The target is a DUF3870 domain-containing protein from Actinomycetes.

Target sequence: MPTIYLTGEAKSPSNNPITTQWGLFFVGLVVNTESHVIVEADCSATLPLTIRFVRELLEGHSLLEDDALIESITERYHGSSQKALAAAVRNASAKYRDLTADPTAQPDTHPPARD

Starting nanobody, numbered sequentially along the chain: QVQLVESGGGLVQAGGSLRLSCAASGLTFSKYSVAWFRRAPGKEREFVAAIGPSGRSTYYADSVKGRFTISRDHAKNTVSLQMNSLRPEDTAVYYCAATLSFRFAELITPETFDYWGQGTRVTVSA

Computed backbone of the complex, before any changes:
Amino acid sequence: MPTIYLTGEAKSPSNNPITTQWGLFFVGLVVNTESHVIVEADCSATLPLTIRFVRELLEGHSLLEDDALIESITERYHGSSQKALAAAVRNASAKYRDLTADPTAQPDTHPPARD
Amino acid sequence: QVQLVESGGGLVQAGGSLRLSCAASGLTFSKYSVAWFRRAPGKEREFVAAIGPSGRSTYYADSVKGRFTISRDHAKNTVSLQMNSLRPEDTAVYYCAATLSFRFAELITPETFDYWGQGTRVTVSA
Repeated sequence: MPTIYLTGEAKSPSNNPITTQWGLFFVGLVVNTESHVIVEADCSATLPLTIRFVRELLEGHSLLEDDALIESITERYHGSSQKALAAAVRNASAKYRDLTADPTAQPDTHPPARD
Repeated sequence: QVQLVESGGGLVQAGGSLRLSCAASGLTFSKYSVAWFRRAPGKEREFVAAIGPSGRSTYYADSVKGRFTISRDHAKNTVSLQMNSLRPEDTAVYYCAATLSFRFAELITPETFDYWGQGTRVTVSA
């Protein structure tokens, strides 16, 4: 089964740094590791309509295309969390690239079980 | 004024290799997904391979996986298709195409592409 789950996180703009849950925005992604396509997406927005729209923006696209995903967010997602969503997606893409780095491009890399 | 120009086609014996190139003018390829499609005589276009805007996302038809490699060079504004272990069944006119979409289902569908090259012929002899 070639799918994995990962999250991307970002700090939302907030005047209330003490309330931890209010200052963090995240996305949860199920990704096919062969195609790198986001199979399923979810996020920490509260409105079901917002969550559905974020799913439409992300699902079916490669997580490796973080610049294109962020451009789509900028153009189509005009919510107060726009920058946080974009940052969370960038964070998820970076984590994913670290998890799936090509060992043949780095012939001295150790087996994943040691890291 | 957008133009896509394919090159690198020709006649090759089965088991051989060819490298196709797609060069763009009038647009910046780095914003586009690029795909190769092919058309054998009397058949409809079929998907061969695609590459996303960053160059990190690649997709292949099952019939070419392991034999063909798509890549892109943003500095040269080109996309290439390295075709190894060629078979007579690979004989076709090969077209490159470009779209701003990066959704996988759209990258394998010829109707979603906005710009097309005129094609380059590949003939693989037995």

All structures and effects on binding described here are computed, and none has been tested by experiment.

The first mutant, R56E+S57M, is predicted to destabilize the complex greatly. In the starting binder's CDR2, R56 forms a salt bridge with target D66 and lies against target L64, hydrogen bonding to its backbone. Binder S57 hydrogen bonds to target S62 and E65. Glutamate might suit the target's nearby R97, but would probably repel D66, while methionine lacks serine's hydroxyl. The mutant cannot be placed reliably on the target, and the starting nanobody remains the working design.

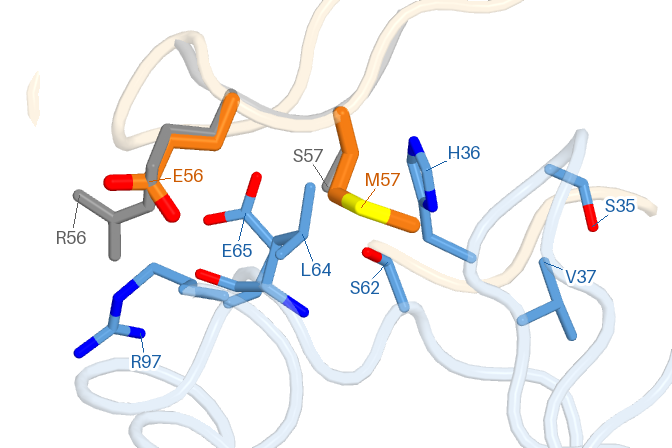
R56E+S57M overlaid on the earlier pose near target S62, L64, E65 and R97, with old side chains gray, new ones orange and target residues blue. Each close-up shows one of several predicted models, with close polar atoms joined by dashes; the text counts only contacts that most of the models share.

With S54G+S57Q, the binder is expected to bind much less strongly. Both CDR2 serines hydrogen bond to target E65. Glycine removes one hydroxyl, and glutamine may be too long to stand in for the other. No dependable pose emerges to show which matters more, and both replacements are dropped.

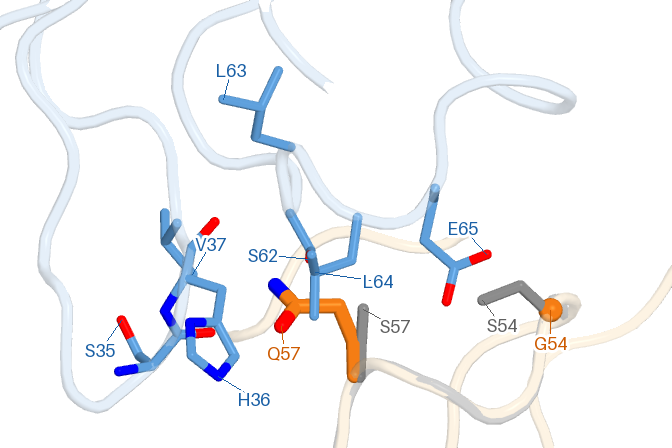
S54G+S57Q overlaid on the earlier pose near target S62, L64 and E65.

The modelled interaction of G52N+R103S loses much of the working design's strength. Binder G52 in CDR2 only grazes target E65, whereas R103 in CDR3 hydrogen bonds to the backbone of target E56 and E59 and rests on G60 and H61. Serine probably cannot reach that far, though asparagine may share the blame.

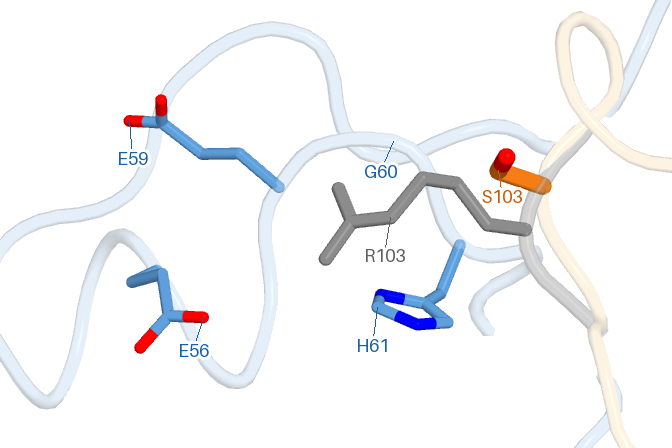
R103S overlaid on the earlier pose beside target E56, E59, G60 and H61.

G52S alone is predicted to destabilize the complex, and its placement is uncertain. Glycine contributes little contact with target E65, so its value may lie in leaving room or in allowing a backbone shape that other residues resist. The working design keeps G52.

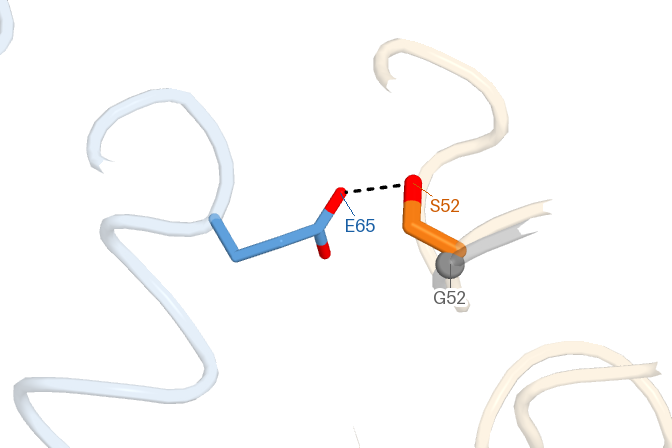
G52S beside target E65.

Given G55A+R103F, the binder is expected to bind far more weakly. Binder G55 is another CDR2 glycine that just brushes target E65. At position 103, phenylalanine offers bulk but cannot donate arginine's hydrogen bonds to the target backbone. Either change could explain the lack of a settled pose, and neither is kept.

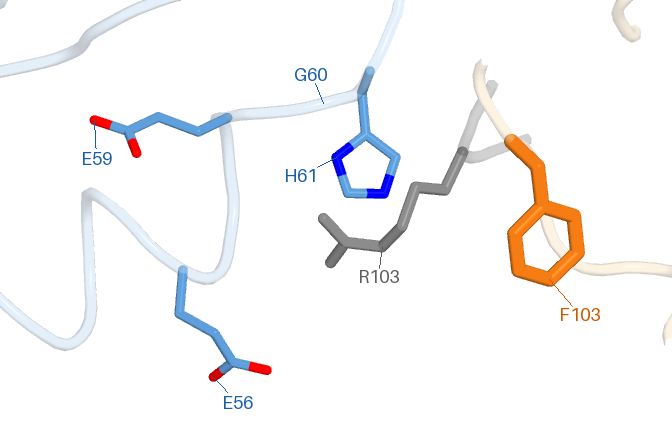
R103F overlaid on the earlier pose beside target E56, E59, G60 and H61.

The modelled interaction of L100R gains strength over the working design. The CDR3 leucine has no lasting contact with the target, but arginine forms a salt bridge with target E71, and the pose shifts. A long, positive side chain seems to suit this acidic helix residue, which also pairs with K31 in the starting binder's CDR1. This mutant becomes the working design.

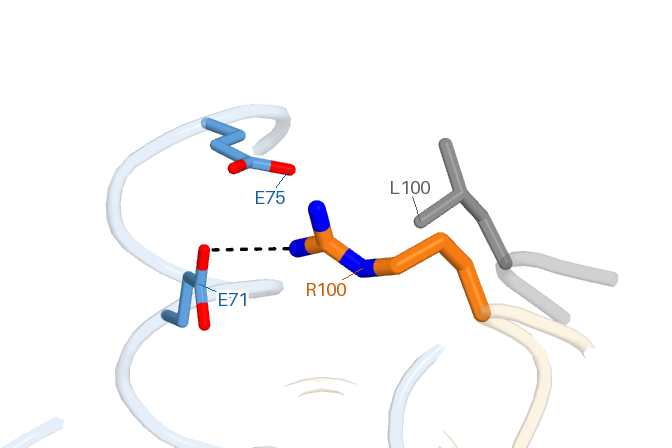
L100R with target E71 and E75.

F104N is predicted to destabilize the complex severely, leaving no trustworthy pose. Binder F104 in CDR3 makes a backbone-to-backbone hydrogen bond with target G60, and in the starting pose it also touches target V37. Asparagine could in principle keep the backbone bond, which suggests that the site wants a nonpolar side chain. F104 stays.

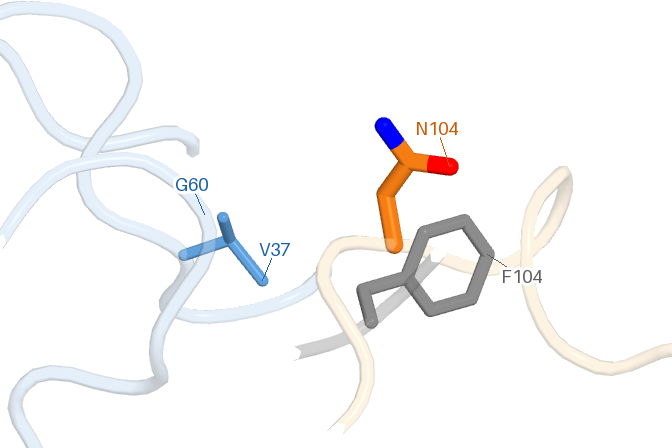
F104N with target V37 and G60.

With Y59F+F102L, binding is expected to be much weaker. Binder Y59 in CDR2 leans on target V37, while F102 in CDR3 nestles among target H61, E65, A68 and L69. Leucine may fill that space poorly, but the loss of the tyrosine hydroxyl could matter too. The mutant has no clear placement and is set aside.

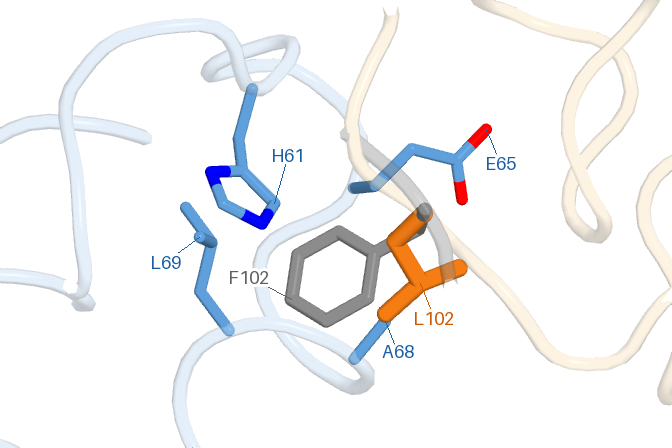
F102L among target H61, E65, A68 and L69.

The computed interaction of G52N+T58Y falls far below that of the working design. Binder T58 in CDR2 has no consistent target contact, and G52 only skims target E65, so lost contacts explain little. Crowding at position 52 would agree with G52S, but without a reliable pose the bulky tyrosine is also suspect.

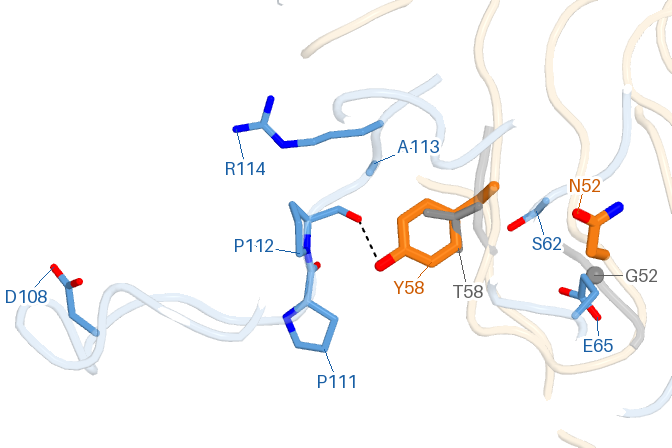
G52N+T58Y with target S62, E65 and residues near the target's C terminus.

S54K is predicted to destabilize the complex greatly and is discarded. Lysine beside target E65 looks attractive by charge, but binder S54 already holds that glutamate through both backbone and side-chain hydrogen bonds. The mutant finds no convincing pose, suggesting that serine's close fit matters more here than added positive charge.

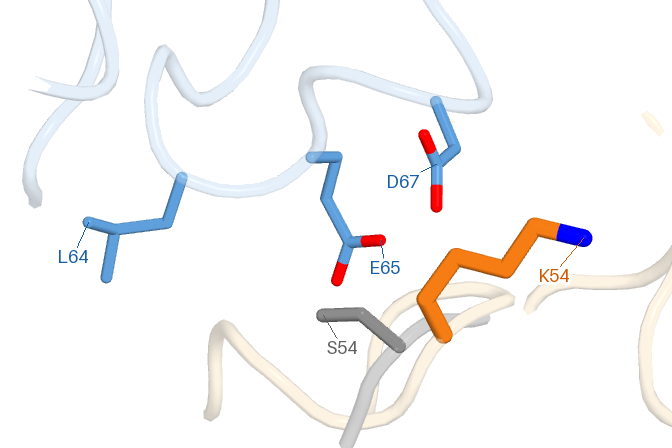
S54K with target L64, E65 and D67.

Carrying S101T+E106D, the binder is expected to bind more strongly. Neither CDR3 position makes steady contact with the target before or after, so contacts do not explain the gain. These conservative replacements may adjust the loop's shape, and they enter the working design together.

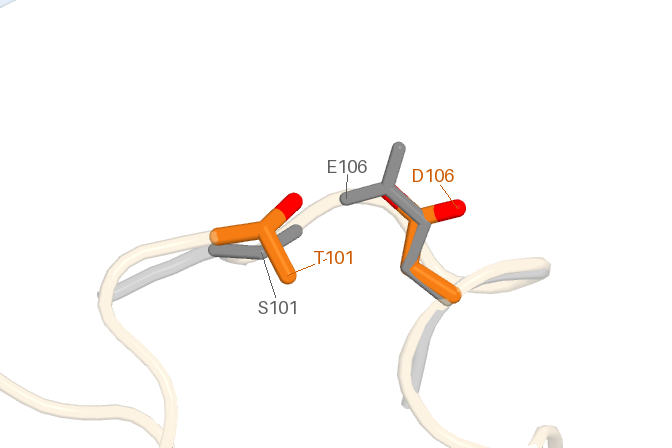
S101T+E106D, with no target residue close enough to draw.

The modelled interaction of G52D is far weaker than the working design's, with no well-defined pose. Aspartate adds bulk and negative charge where the binder's glycine lightly touches target E65. Repulsion may contribute, but neutral serine also fares poorly, so limited room or backbone strain is the broader explanation.

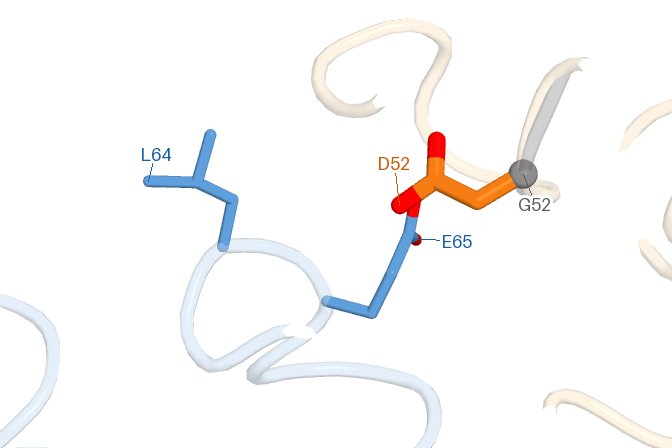
G52D overlaid on the earlier pose near target L64 and E65.

R103Y is predicted to destabilize the complex sharply and is not kept. Here the arginine is replaced alone, which is enough to leave the binder's placement unresolved. Tyrosine might cover target G60 and H61, but like serine and phenylalanine, it probably cannot reproduce arginine's hydrogen bonding to the backbone of target E56 and E59.

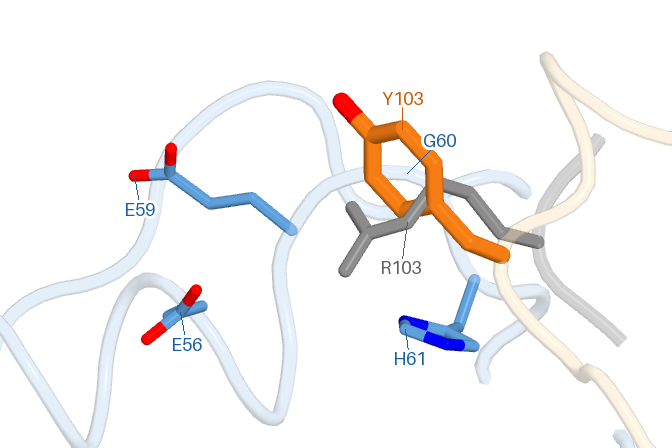
R103Y overlaid on the earlier pose beside target E56, E59, G60 and H61.

With F104L, the binder is expected to hold the target more tightly. Leucine keeps the backbone bond to target G60 and restores contact with target V37, which phenylalanine no longer makes in the working design. Binder Y59 also settles against target S35 and hydrogen bonds to its backbone. A smaller nonpolar side chain may let this edge sit closer, and the replacement is carried forward.

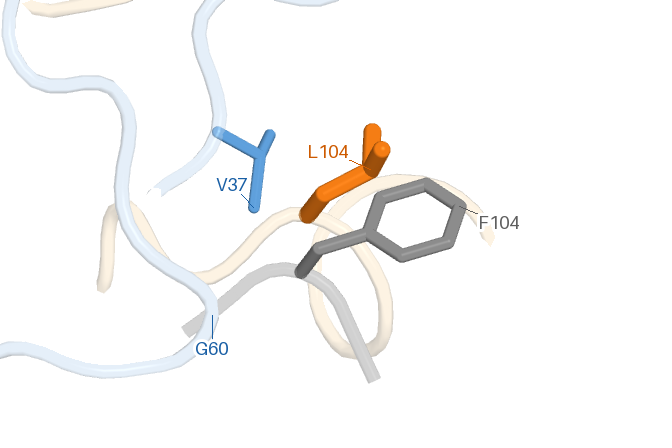
F104L with target V37 and G60.

The computed interaction of V34M+I108L gains strength over the working design. Binder positions 34 in CDR1 and 108 in CDR3 have no persistent target contact with either the old or the new side chains. The pose shifts, perhaps through altered packing within the nanobody, but no direct contact accounts for the result. Both replacements are adopted.

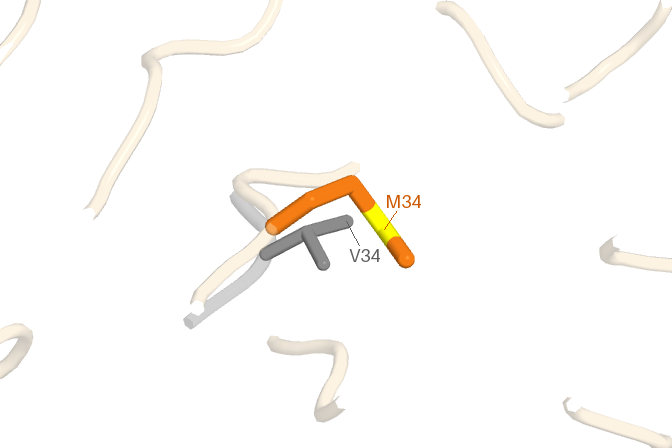
V34M, with no target residue close enough to draw.

L104V+T112S is predicted to stabilize the complex, and both replacements are kept. Like leucine, valine sits against target V37 and preserves the backbone bond to target G60. Binder position 112 in CDR3 makes no regular contact either way. The pose shifts again, and a compact valine may fit better, but its effect cannot be separated from the serine's.

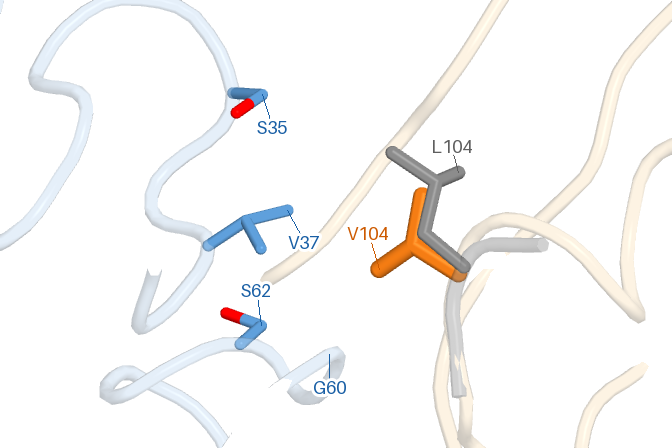
L104V with target S35, V37, G60 and S62.

This mutant is the best design overall and is predicted to bind far more strongly than the start. It carries V34M+L100R+S101T+F104V+E106D+I108L+T112S, and its interface is modelled with confidence.

Final sequence: QVQLVESGGGLVQAGGSLRLSCAASGLTFSKYSMAWFRRAPGKEREFVAAIGPSGRSTYYADSVKGRFTISRDHAKNTVSLQMNSLRPEDTAVYYCAATRTFRVADLLTPESFDYWGQGTRVTVSA

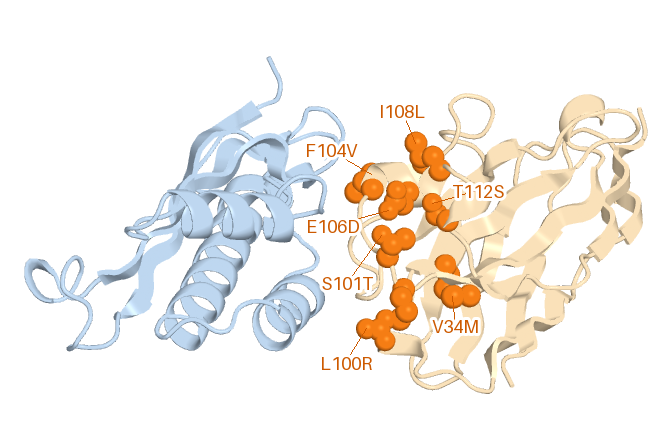
The whole final complex, with the target pale blue, the binder pale orange and side chains that differ from the start shown as orange spheres.

The predictions favor a binder that meets target E65 with small CDR2 residues: glycine at 52, P53 lying against the glutamate, and hydrogen-bonding serines at 54 and 57. Positive side chains meet the surrounding acids, with binder R56 pairing with target D66, and binder K31 and R100 with target E71. Binder Y59 hydrogen bonds to the backbone of target S35.

In CDR3, the predictions favor phenylalanine at 102 against target H61, E65, A68 and L69, and arginine at 103 to reach the target backbone at E59. Position 104 suits an aliphatic residue, leucine or valine, against target V37, with its backbone bonded to target G60. The evidence is most direct at binder positions 52, 54, 100, 103 and 104, each replaced alone. Positions 56, 57, 59 and 102 change only in pairs, and 31 and 53 are never varied.

Conservative replacements away from the contact surface can also improve predicted binding. The changes to avoid are adding a side chain at binder position 52, trading S54 for a long charged residue, giving up R103, and making position 104 polar.